User: The target is the bacterial divalent-cation tolerance protein CutA: MSPTASTQEVVTLLTAAPGMEEAKRIARSLVSERLAACANVIPGVLSVYWWEGQVQEEQEAMLVIKTTAAQVNALETRLVELHPYDVPELLSIPVTGGHPPYIAWVSSEVGG

The starting nanobody, numbered sequentially, is: DVQLVESGGGLVQPGGSLRLSCAASGRTLIDYAMGWFRQAPGKAREFVVAIKRNGITYDAVSLEGRFTISRDNAKNTVYLQINSLRPEDTAVYYCASGSPYNRGPVYSESTYKYWGQGTLVTVSS

Co-folded model of the target and the binder:
């Protein structure tokens, strides 16, 4: 029986950076190093969170990063190295479906 | 009560090297981000280098890798190794320790809750 059904799953990672300059730097590094096929950079994110007994509000930029399950551990390691936060937001979300040519493209572009 | 005490500053010649120390009391440094900042006469204080609690370092690109942070957990001490010293490195160097749960970038002063009194490094003056 062939294991063709699930061996190269696409994974989306989410992280927030302090601003567009840092977000663009991280995105360019991950893509150029072939750890991610694509990273969307979203400016103008208002982050609301509890910190030291108070609700805080900060402006950030969000990255939506597309890679594969095979690459995700290496990507996470590299992202932590690049990220200026001590404890960066880093959430991994499996992709349960999508447009097949796009899914194939993601798998073909990482690992190079 | 958290205290950070820098030492090791002094007069050095250009091209030389110097190692600064930051001894901490009142907290265990491995659990916090630690940073080095410096303030030259008449200038704003600027970021030099930091070490995250997981041991990964972040340094100012403009300093060209001449500044290295390290940590000795047994001595609860953080070090700054400064190589290839230049006259523009003349400054008071400050050690800083982050908040318990840090949500800001390690290169920002606002990320750090506790600060030392500083140690002066003078290059060829």
């Amino acid at each position: 029986m062939s294991p063709t059904a699930s061996t190269q799953e696409v994974v989306t990672l989410l992280t927030a950076a302090p601003g567009m300059e840092e977000a663009k730097r991280i995105a360019r590094s991950l893509v150029s190093e072939r750890l991610a096929a694509c990273a969307n950079v979203i400016p103008g994110v208002l982050s609301v969170y509890w910190w030291e007994g108070q609700v805080q509000e900060e402006q950030e930029a969000m990255l939506v990063i597309k890679t594969t399950a095979a690459q995700v551990n290496a990507l996470e390691t590299r992202l932590v190295e690049l990220h200026p936060y001590d404890v960066p937001e880093l959430l991994s979300i499996p992709v349960t479906g999508g447009h097949p040519p796009y899914i194939a493209w993601v798998s073909s572009e990482v690992g190079g | 009560d958290v205290q950070l005490v820098e030492s090791g500053g002094g007069l050095v010649q250009p091209g030389g090297s110097l190692r600064l120390s930051c001894a901490a009391s009142g907290r265990t440094l491995i659990d916090y981000a630690m940073g080095w900042f410096r303030q030259a006469p008449g200038k704003a204080r600027e970021f030099v280098v930091a070490i995250k609690r997981n041991g990964i370092t972040y340094d100012a690109v403009s300093l060209e890798g001449r500044f290295t942070i390290s940590r000795d957990n047994a001595k609860n001490t953080v070090y700054l190794q400064i190589n290839s010293l230049r006259p523009e490195d003349t400054a008071v160097y400050y050690c800083a320790s982050g908040s318990p749960y840090n949500r800001g970038p390690v290169y920002s002063e606002s990320t750090y809750k506790y600060w030392g009194q500083g140690t002066l490094v003078t290059v060829s003056s």

All structures and binding changes here are computed predictions, not laboratory measurements.

The binder's Y58 and Y107 both hydrogen-bond to target E22 and lie against P84. Is Y58P/Y107F predicted to bind more tightly than the starting template?

Expert: No, less tightly, and it finds no reliable placement. Both hydroxyls that reach E22 are gone, though neither change can be blamed alone.

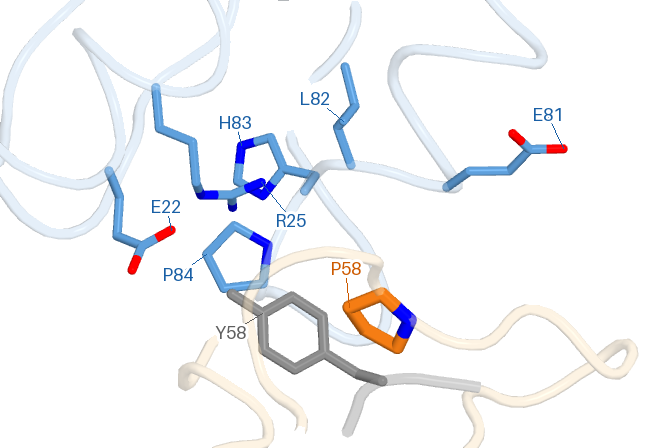
Y58P near target E22 and P84, with the old side chain gray, the new one orange and target residues blue. The close-ups each come from a single predicted structure, whose polar contacts are dashed; the text goes by what most predictions agree on, which may be fewer bonds.

User: Binder P100, in CDR3, has no consistent target contact. What is the expected binding outcome of P100S?

Expert: Likely improved, so this becomes the template. Serine makes no consistent contact either, but binder Y101 trades packing against target W51 for a backbone hydrogen bond, and binder K113 gains a salt bridge to target E52. Removing proline may let the loop settle differently.

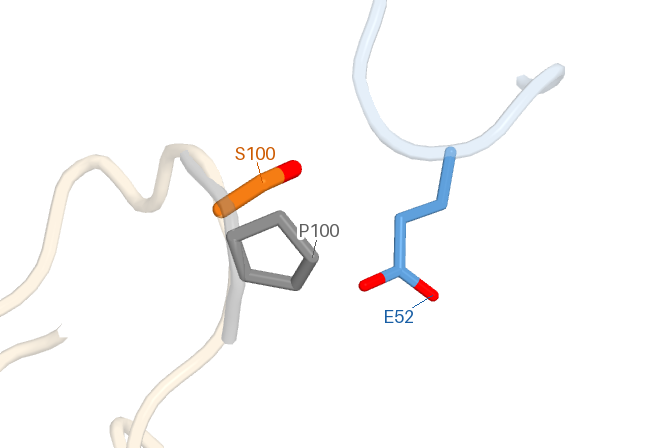
P100S near target E52.

User: Binder Y101 bonds to target W51 and touches V87. Binder R103 contacts target S47 and Y49 and forms salt bridges with E60 and E89. Is Y101W/R103L predicted to help binding, or is it a liability?

Expert: It's a predicted liability. Both new residues touch target W51, and leucine keeps Y49. Hydrophobic contact probably cannot replace the lost hydrogen bond and salt bridges.

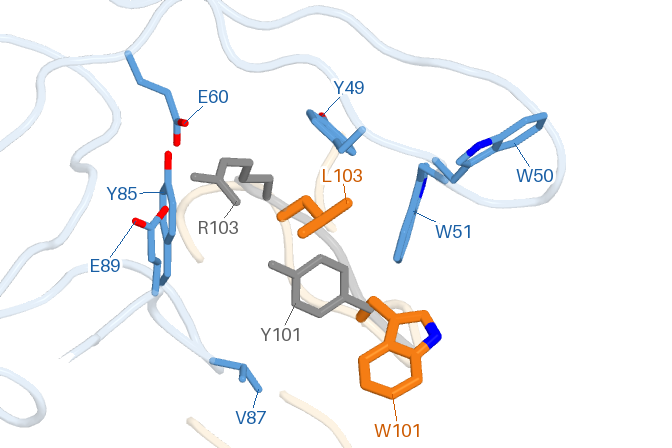
Y101W/R103L among target Y49, W51, E60 and E89.

User: Binder S99 rests against target W51. With S99G, is binding predicted to drop?

Expert: No, it's predicted to stay about level, and the template stands. Glycine only grazes target E52, suggesting that serine's contact contributes little.

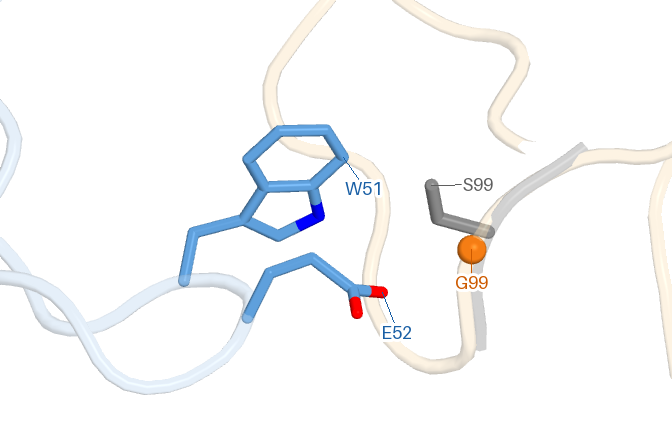
S99G beside target W51 and E52.

User: Binder S99 touches target W51, and binder P105 sits against target P84 and Y85. Is S99E/P105E predicted to bind more tightly?

Expert: No, less tightly. E105 keeps those contacts and adds target P18, but E99 approaches target E52, which loses its salt bridge to binder K113. Charge repulsion is plausible, though losing the proline could also matter.

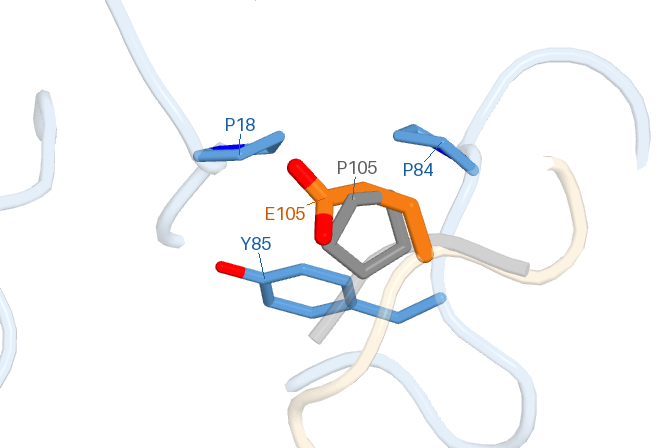
P105E beside target P18, P84 and Y85.

User: Binder N102 leans on target W51. What is expected of N102V?

Expert: Binding is likely comparable, so asparagine stays. Valine has no lasting contact, while binder Y58 recovers a hydrogen bond to target E22. Asparagine's contact seems dispensable.

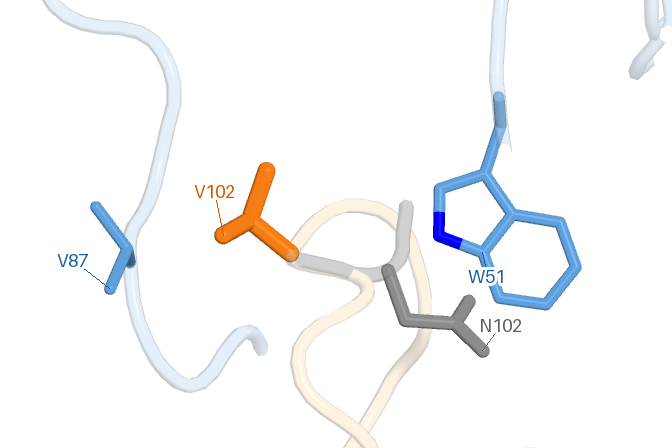
N102V near target W51 and V87.

User: Binder R53 holds target D86 through a salt bridge and a backbone hydrogen bond, and touches V87. Binder I56 meets target V80 and E81. Should R53L/I56L help or hurt?

Expert: It's predicted to hurt binding. L56 keeps the same partners, while L53 keeps the backbone bond but loses the salt bridge and V87. Binder K52 and Y101 also lose hydrogen bonds, so the cost may be spread around.

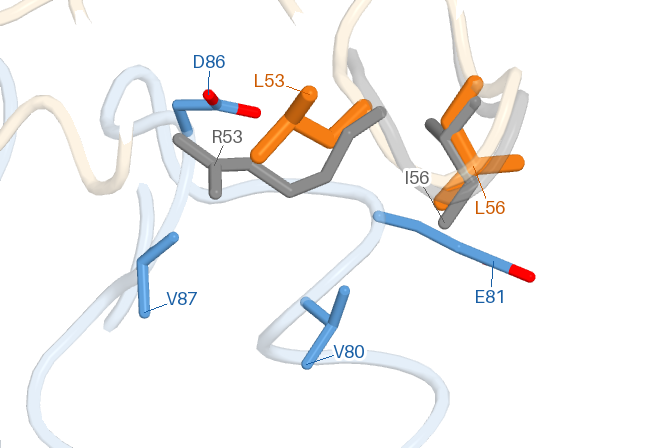
R53L/I56L beside target V80, E81, D86 and V87.

User: Binder Y107 hydrogen-bonds to target E22 and nestles against it and P84. If Y107K is introduced, is binding predicted to drop?

Expert: Yes, sharply, with no dependable binding arrangement. Lysine could in principle pair with E22, so the result suggests that tyrosine's ring and hydroxyl supply something charge cannot.

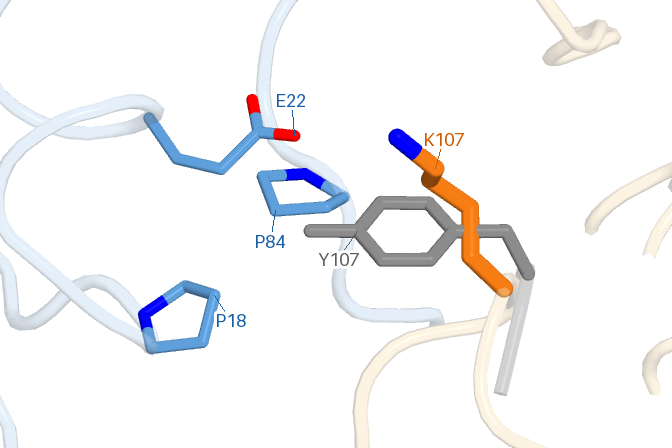
Y107K near target P18, E22 and P84.

User: Binder K52 hydrogen-bonds to the backbone of target V80, H83 and Y85, while binder Y107 engages target E22 and P84. Is K52A/Y107H predicted to bind more tightly?

Expert: No, far less tightly, and its position on the target is uncertain. Alanine cannot make lysine's bonds, and histidine is shorter than tyrosine. Either could be responsible.

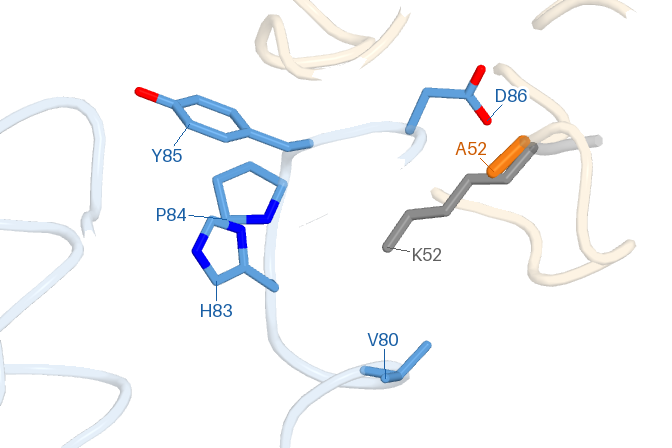
K52A, laid onto the template's pose, near target V80, H83 and Y85.

User: Binder R53 pairs with target D86 and touches V87. What is the expected binding outcome of R53M alone?

Expert: Likely impaired. Like leucine, methionine keeps the backbone bond to D86 but loses the salt bridge and V87. Binder R103 also loses its bridge to target E89. Arginine's charge and reach probably both suit this spot.

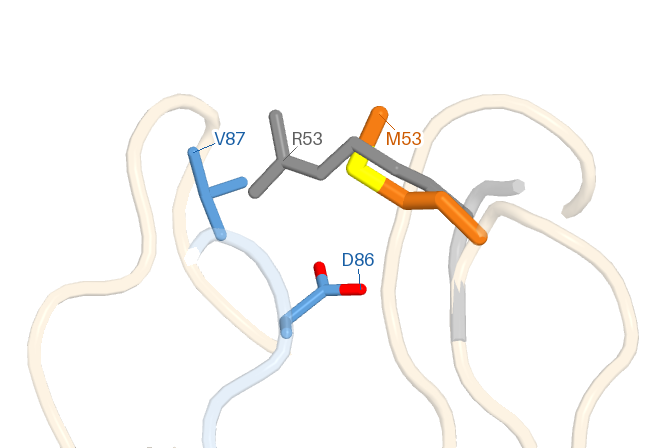
R53M beside target D86 and V87.

User: In the template, binder Y58 lies against target P84, and binder G104 just brushes target P84, Y85 and D86. Is Y58R/G104E a predicted gain or a liability?

Expert: It's predicted to improve binding, and both changes enter the template. R58 forms a salt bridge with target E22, although it also nears target R25, and E104 sits near the like-charged target E58. The new bridge is a plausible benefit, but neither change is tested alone.

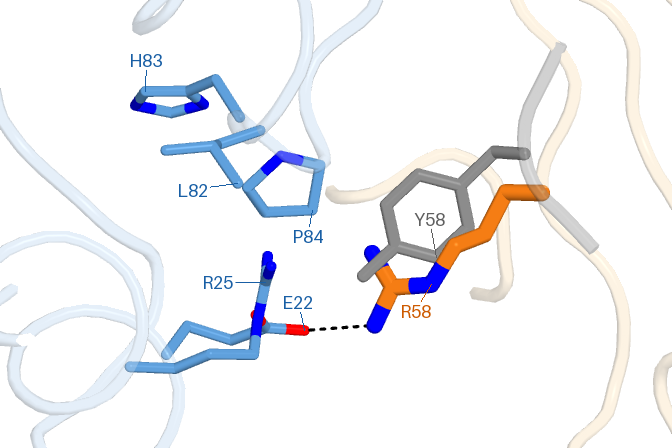
Y58R near target E22, R25 and P84.

User: Binder N102 touches target W51. Binder R103 now contacts target Y49 and Y85 while bridging to E60 and E89. With N102D/R103L, is binding predicted to drop?

Expert: Yes, steeply. Leucine keeps Y49 and Y85 but forfeits both salt bridges, and aspartate only skims target Y49 and W51. Together they replace a positive charge with a negative one near an acidic surface, which probably explains the loss.

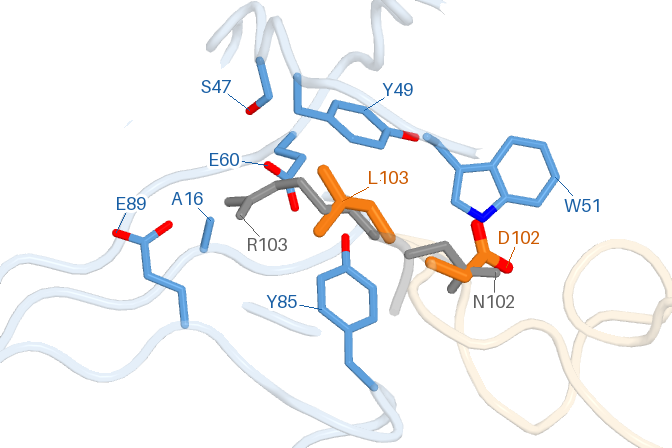
N102D/R103L among target Y49, W51, E60 and E89.

User: Binder N102 still rests on target W51. Is N102K predicted to bind more tightly?

Expert: Yes, more tightly, and it joins the template. Lysine keeps the W51 contact. Binder R103 gains a backbone hydrogen bond to target Y49, while binder Y101 loses its bond to W51. Lysine forms no salt bridge, so the gain may reflect loop adjustment or general attraction to the acidic surface.

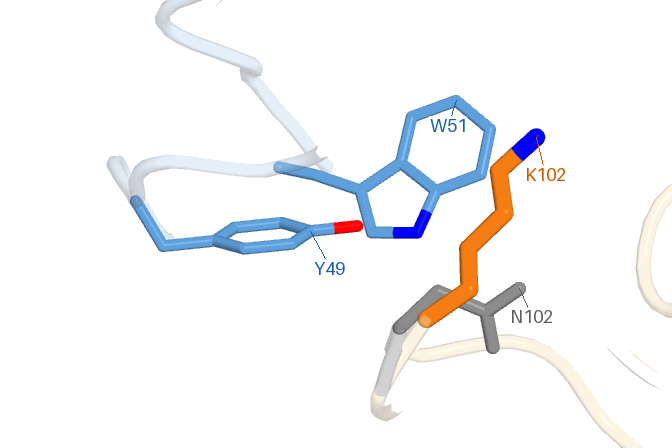
N102K beside target Y49 and W51.

User: Binder V106 makes a backbone-to-backbone hydrogen bond with target P84 and touches D86. What is expected of V106P?

Expert: Binding is likely much impaired. Proline touches P84 but has no backbone NH to donate. Binder K52, I56 and P105 also lose contacts, suggesting that the missing bond helps seat the surrounding interface.

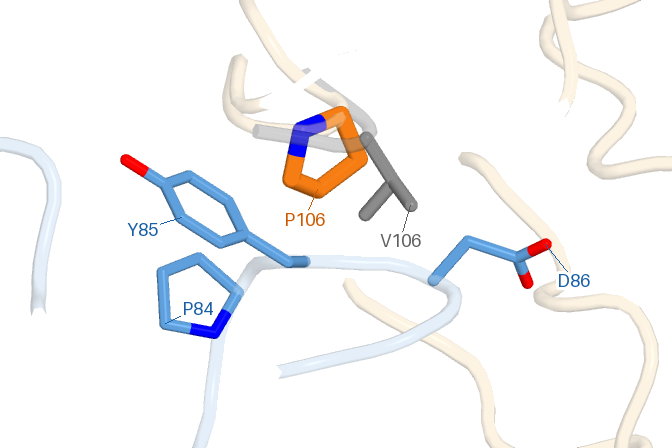
V106P beside target P84, Y85 and D86.

User: Binder K52 bonds to the backbone of target V80, H83 and Y85 and lies along Y85 and D86. Should K52W help or hurt?

Expert: It's predicted to be a major liability. Tryptophan contacts target P84, Y85 and D86 but keeps only the Y85 bond, and binder R53 and V106 lose contacts. A bulky ring apparently cannot replace a small charged tip that reaches several backbone carbonyls at the end of a helix.

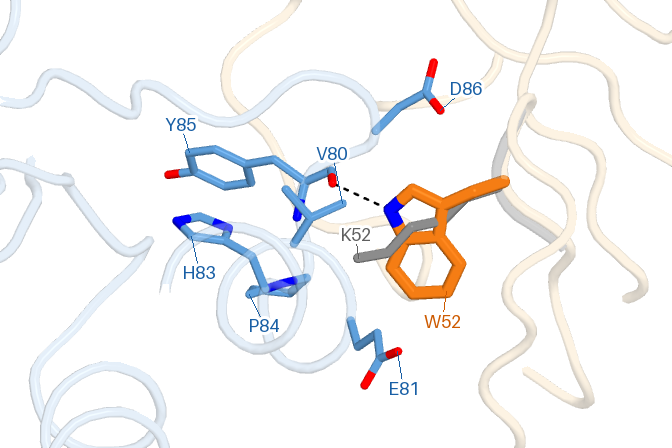
K52W near target V80, H83, Y85 and D86.

User: Binder A33, in CDR1, touches target D86. With A33L, is binding predicted to drop?

Expert: No, it's predicted to stay about level, so alanine remains. Leucine still touches D86. Binder V106 gains contact with target Y85 as binder K52 loses it, and binder R53 loses its salt bridge. These shifts may offset one another.

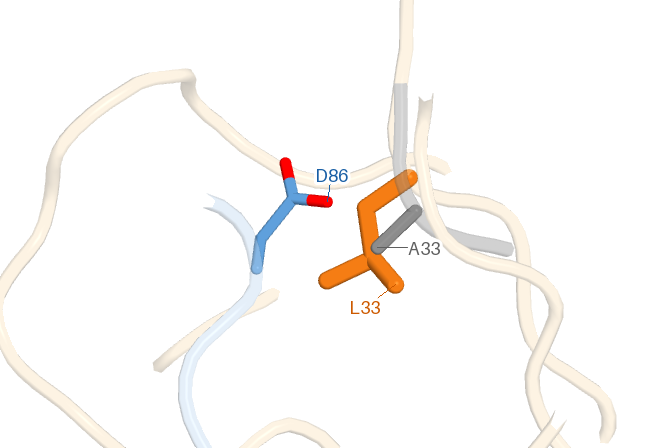
A33L beside target D86.

User: Which design is best overall?

Expert: The one carrying Y58R/P100S/N102K/G104E, which has a confidently modelled interface and is predicted to bind far better than the start: DVQLVESGGGLVQPGGSLRLSCAASGRTLIDYAMGWFRQAPGKAREFVVAIKRNGITRDAVSLEGRFTISRDNAKNTVYLQINSLRPEDTAVYYCASGSSYKREPVYSESTYKYWGQGTLVTVSS

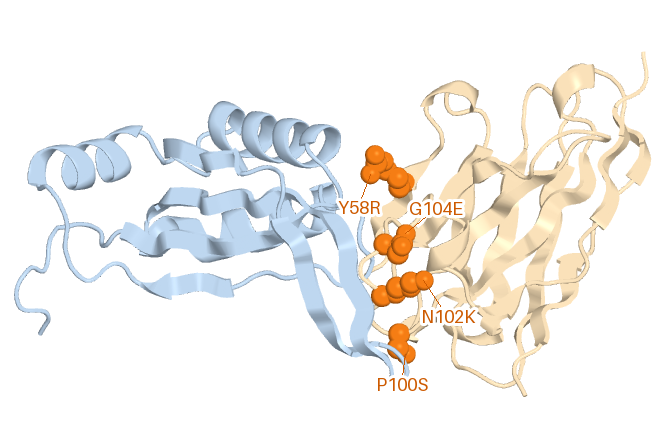
The final complex, with the target pale blue, the binder pale orange and changed side chains as orange spheres.

User: What does this target want from a binder?

Expert: The predictions favor a firm hold on the target's H83 to V87 loop. On the binder, that means lysine at 52 for backbone hydrogen bonds, a free backbone NH at 106, and tyrosine at 107 to reach both target P84 and E22.

They also favor positive side chains facing the target's acids: binder R53 at D86, R103 at E60 and E89, K113 at E52, and R58 at E22, although R58 and R103 are only ever changed alongside another residue. Near target W51, serine is preferred to proline at binder position 100, and lysine does best at 102. Binder positions 33 and 99 tolerate leucine and glycine, respectively.

The predictions argue against bulk at 52, proline at 106, replacing Y107, and swapping R53 or R103 for hydrophobic residues. Acids at 99, 102 and 105 appear only in variants predicted to bind less well, but the retained E104 shows that negative charge is not excluded everywhere.